Designing a nanobody against a GNAT family acetyltransferase

The chemical problem at this site was one of mixed surfaces. Aromatic rings lay among polar groups and charges of both signs, on helices, loops and a strand, so a binder had to cover the greasy parts while giving buried polar groups a partner. The target was a GNAT family acetyltransferase from Bacillota, or possibly one domain of it.

Target sequence: MTHCAIQTLTEAHLPAVLDIYNYYIQHTTATFHERPHTMEEMRQLVLFDNPRYQACVFTGPDGLVCGYFILTQYKKREAYDRTAEATVYLKPDHLGKGLGTLALSHLEKLAKERGIAVLMGVICAENQASVNLFAKNGYENCGHLRQVGIKFGRILDIVLYQKILTST

Starting nanobody: QVQLVESGGGLVQAGGSLRLSCAASGSIDSFGVMGWYRQAPGKQRELVATINSRGTPYYADSVKGRFTISRDNAKNTVYLQMNSLKPEDTAVYYCRHGLPSAIEGDGYWGQGTQVTVSS

Numbering ran sequentially along each chain, without an antibody scheme. All structures and outcomes came from computer prediction, and nothing was measured in an assay. A script chose the mutations, and each variant was compared with the parent sequence, meaning the best design up to that point. Mutated positions always belonged to the binder.

1. Y58K/S101R introduced positive charges in CDR2 and CDR3. Y58 had rested against target Y23 and P92 and hydrogen-bonded to D93, while S101 only grazed the target. The variant was predicted to bind far less strongly. The model could not place it with confidence, so its contacts were unknown. Losing the aromatic ring was a plausible cause, but the arginine could also have been responsible.

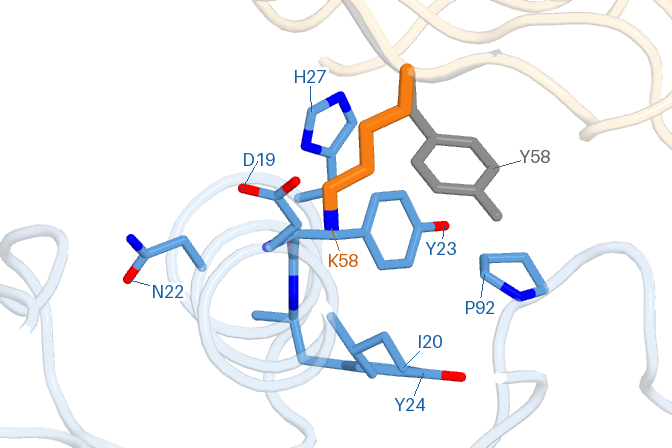
Y58K laid onto the parent pose near target Y23, H27 and P92, with the old side chain gray, the new one orange and target residues blue. These views use one predicted model apiece and draw its polar contacts as dashes; the text counts only contacts that most of the models share.

2. A102G removed a CDR3 methyl group that had touched target A30 and N127. Its predicted binding was judged better, and it became the parent sequence. The glycine merely brushed target H27 and T28, but binder P100 traded its backbone hydrogen bond to target R154 for one with the backbone of T29. I inferred that the small, flexible residue let the loop settle differently.

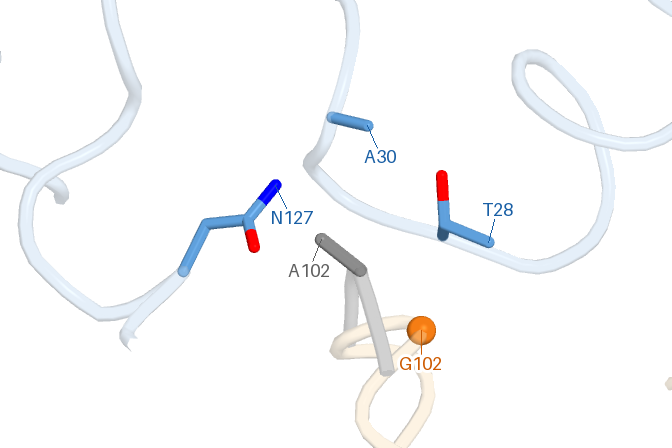
A102G beside target T28, A30 and N127.

3. G102K put a long, charged side chain on that same position, which had only skimmed target H27 and T28. The way I read the prediction, this was a large loss for binding. The lysine did reach target Y24 and N127, but those contacts perhaps could not repay the cost of confining a charge and giving up glycine's backbone freedom.

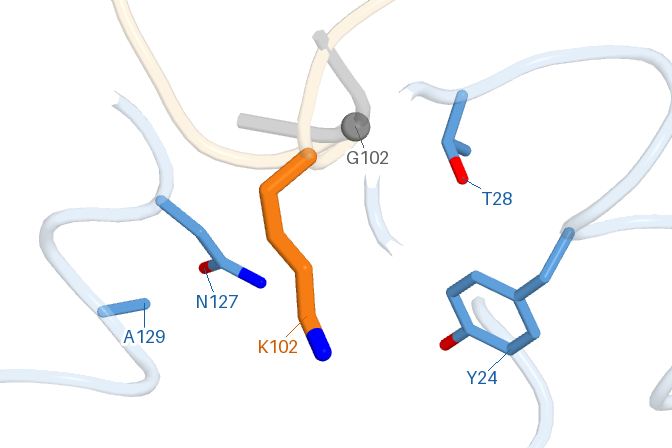
G102K among target Y24, T28, N127 and A129.

4. T56V/L99R changed CDR2 and CDR3 together. T56 had lain against target H27 and hydrogen-bonded to it through its own backbone, while L99 had scarcely reached target R154. The modelled interaction benefited, and both mutations were carried forward. V56 kept the backbone bond and extended its packing to target Q26. R99 formed a salt bridge with target E126 and leaned on R154, despite their like charges. Either the added nonpolar contact or the ion pair could have explained the gain.

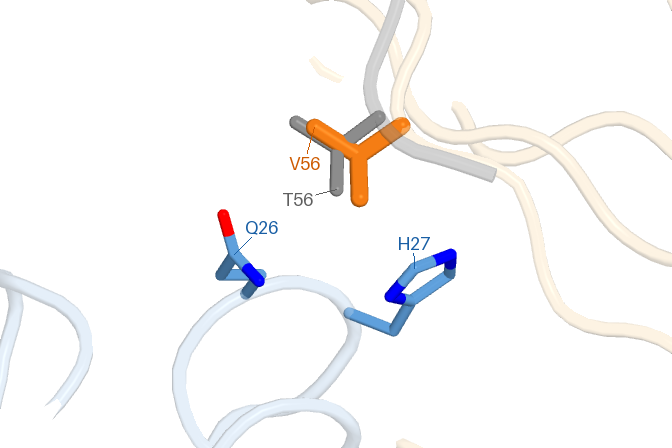
T56V next to target Q26 and H27.

5. Y58R replaced the tyrosine that covered target Y23, P92 and D93 and hydrogen-bonded to the aspartate. One would have expected this variant to bind much more weakly than the parent sequence. No reliable pose emerged. Arginine could in principle pair with D93, so the result suggested that a complementary charge was no substitute for the ring.

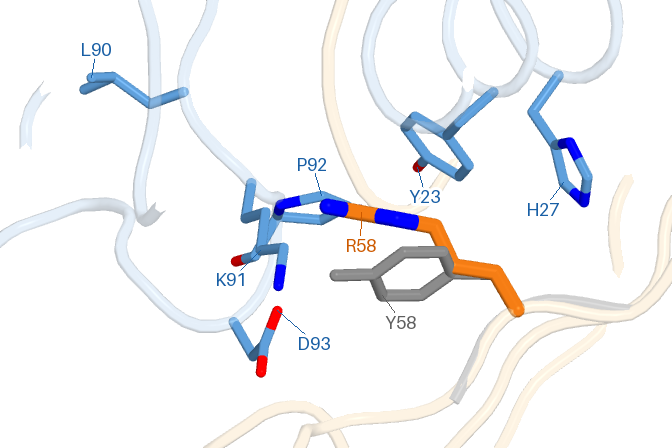
Y58R laid onto the parent pose near target Y23, P92 and D93.

6. Y58Q/P100N placed neutral amides at that tyrosine and at the CDR3 proline, which had contacted target F152 and shared a backbone hydrogen bond with T29. The variant was computed to bind far less strongly, and its position on the target was uncertain. Both changes exchanged a ring for a flexible polar side chain, and this variant could not separate their effects.

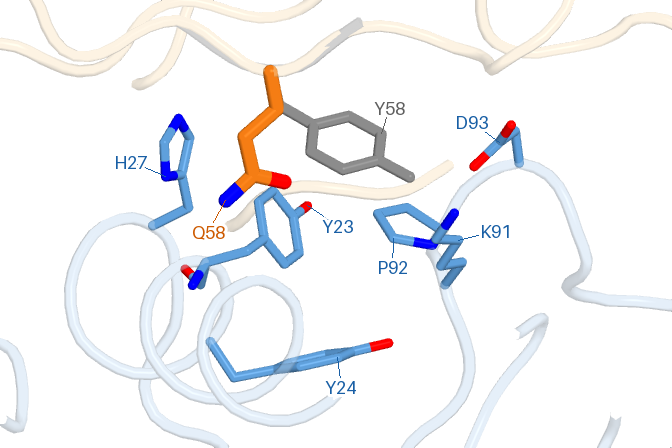
Y58Q laid onto the parent pose near target Y23, P92 and D93.

7. R99Y/P100R shifted the CDR3 arginine along by one position. R99 had paired with target E126 and touched R154, while P100 had engaged T29 and F152. Predicted binding was judged much worse, and the model settled on no trustworthy arrangement. Tyrosine could not make the salt bridge, and removing proline may have loosened the loop, so either mutation might have done the damage.

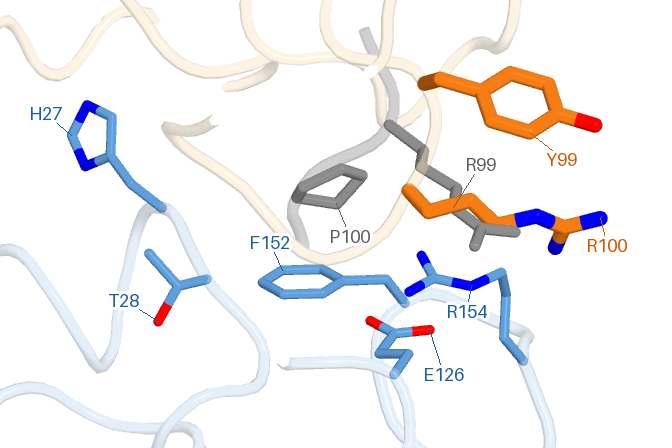
R99Y/P100R laid onto the parent pose near target E126, F152 and R154.

8. P57T/S101Q altered two lightly engaged residues. P57 in CDR2 had just brushed target H27, and S101 had sat loosely near H27, T28, T29, E126 and R154. As I read the model, this was a loss for predicted binding. T57 remained marginal, yet Q101 lay against target E126 and hydrogen-bonded to its backbone, and binder I103 gained contact with target P92. These added contacts did not explain the decline.

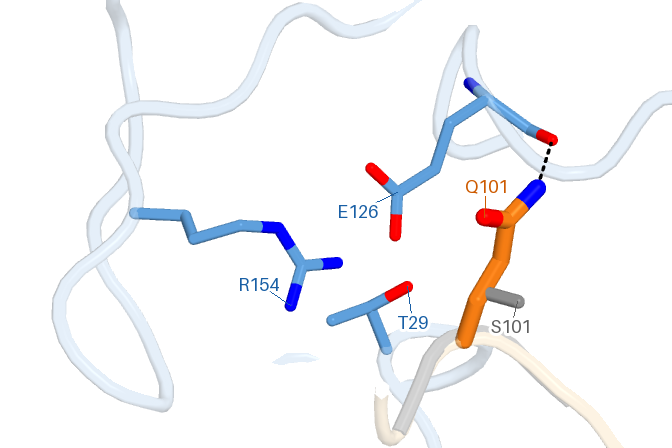
S101Q beside target T29, E126 and R154.

9. P57L changed that proline alone, with only its faint touch on target H27 directly at stake. The computed interaction suffered badly. Leucine found no steady partner, although binder I103 picked up target Q128. The contacts again offered little explanation. Proline restricts the backbone, so my inference, consistent with the threonine variant too, was that it held CDR2 in shape beside Y58.

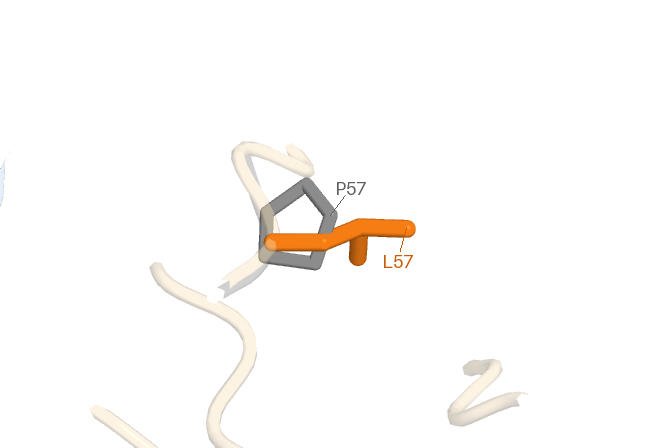
P57L, with no target residue close enough to be drawn.

10. G102D/I103L added an acid at the glycine near target H27 and T28 and reshaped its neighbour, which had rested on N127. One would have expected weaker binding than from the parent sequence. D102 touched target T28 and hydrogen-bonded to N127, and L103 met Q128 and A129. However, binder V56 lost its packing on target H27, and P100 lost its backbone bond to T29. A side chain at 102 may have displaced the loop, though the leucine's share was unresolved.

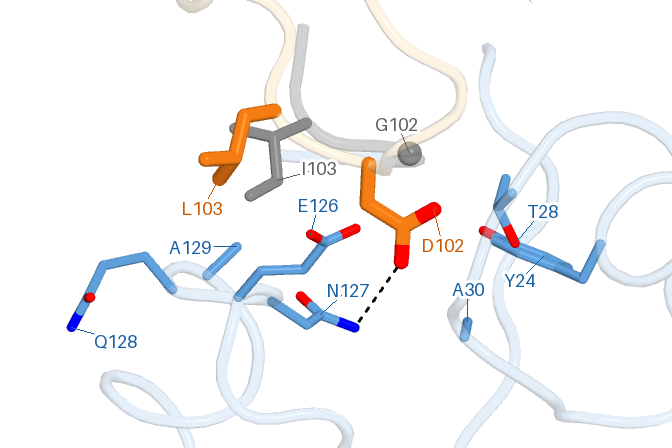
G102D/I103L near target T28, N127, Q128 and A129.

11. F31S removed the CDR1 ring that had lain against target F152. The variant was predicted to bind less strongly. Serine made no lasting contact with the target, presumably because it was too short and polar to replace the packing between two aromatic side chains.

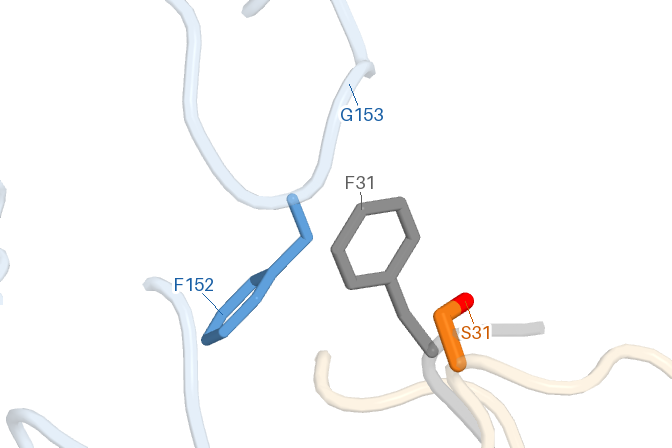
F31S beside target F152 and G153.

12. Y58Q, this time alone, replaced the tyrosine spanning target Y23, P92 and D93. Its predicted binding was judged far worse, again without a dependable pose. This mutation was therefore enough to account for the sixth outcome, leaving the effect of P100N unknown. Lysine, arginine and glutamine can all donate hydrogen bonds, so what they lacked was probably tyrosine's broad, rigid ring and the way it positioned the hydroxyl.

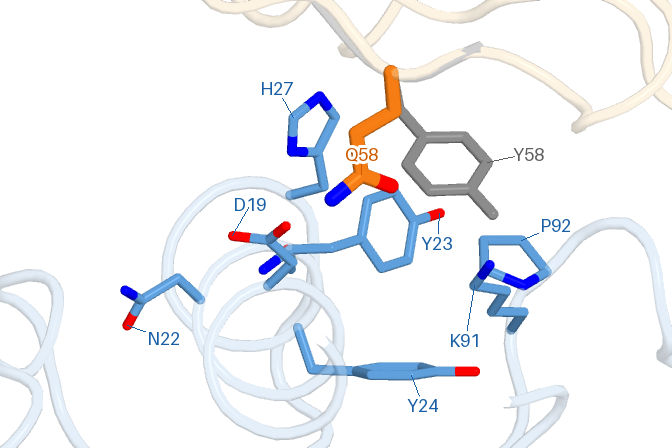
Y58Q laid onto the parent pose near target Y23, K91 and P92.

13. T50L/I103L introduced leucines in CDR2 and CDR3. T50 had hardly reached target Y23 and H27, while I103 had packed against N127. The way I saw the prediction, this was a gain for binding, and the pair entered the parent sequence. L50 now packed against target Y23, and binder framework residue L47 gained contact with P92 and D93. L103 only skimmed the target from E126 to A129. Better nonpolar filling beside Y23 seemed the likelier reason, but neither mutation was tested alone.

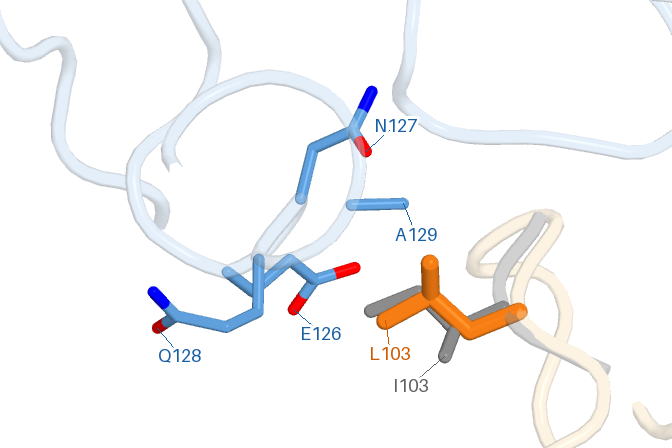
I103L alongside target E126, N127, Q128 and A129.

14. R99F/G102R replaced the arginine that contacted target E126 and R154, and put another at the glycine near H27 and T28. The modelled interaction suffered severely, and no convincing complex was found. The variant gave up the salt bridge and added bulk where lysine had fared poorly, so either change offered an explanation.

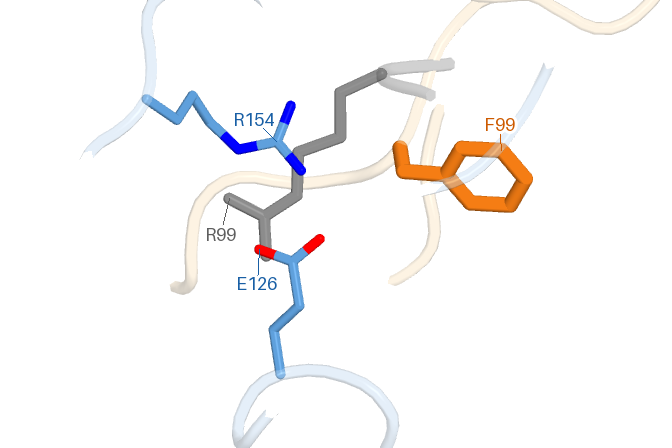
R99F laid onto the parent pose near target E126 and R154.

15. V33L/N52M enlarged two residues around target H27. V33 in CDR1 had barely met it, whereas N52 in CDR2 had lain against it and hydrogen-bonded to the backbone of target Q26. One would have expected far weaker binding, and the pose could not be established. Methionine lacks the amide that made this bond, and leucine may have crowded the region, but their contributions could not be separated.

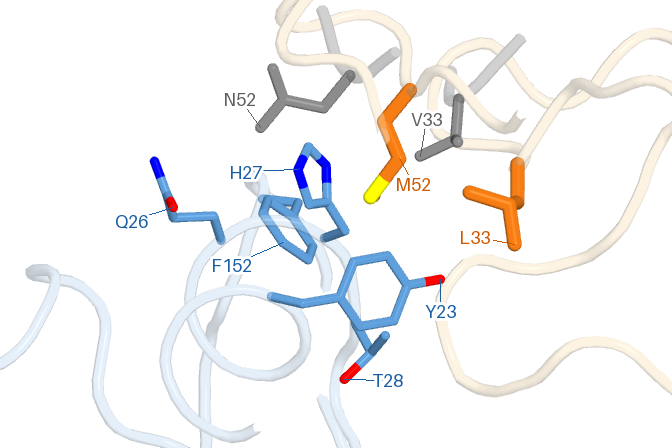
V33L/N52M laid onto the parent pose near target Y23, Q26 and H27.

The best design was thus the thirteenth variant, carrying T50L/T56V/L99R/A102G/I103L. It was predicted to bind far better than the starting nanobody, with a confidently modelled interface.

Final sequence: QVQLVESGGGLVQAGGSLRLSCAASGSIDSFGVMGWYRQAPGKQRELVALINSRGVPYYADSVKGRFTISRDNAKNTVYLQMNSLKPEDTAVYYCRHGRPSGLEGDGYWGQGTQVTVSS

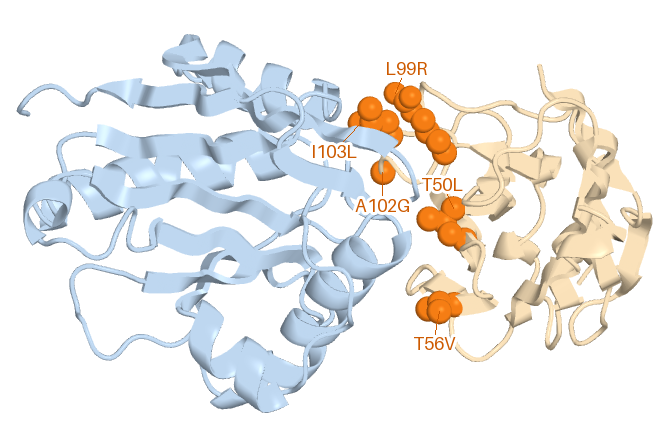
The final complex, with the target pale blue, the binder pale orange and side chains that differ from the start as orange spheres.

What did this target want from a binder? The predictions favored, most clearly, tyrosine at 58 against target Y23, P92 and D93, along with an aromatic residue at 31 against F152. They also favored proline at 57 and glycine at 102, probably for loop shape. With less certainty, because these changed only in pairs, they favored nonpolar side chains at 50 and 56 against target Y23 and H27, asparagine at 52 for the Q26 backbone, arginine at 99 for E126, and proline at 100 for T29 and F152. Binder L47, A60 and D61 added framework contacts around target K91 to D93, including a salt bridge from D61 to K91, but were never varied. The changes to avoid were flexible polar residues at 58, bulk or charge at 102, and loss of the rings at 31 and 57. New contacts alone were a poor guide, since several variants gained them and were still predicted to bind more weakly.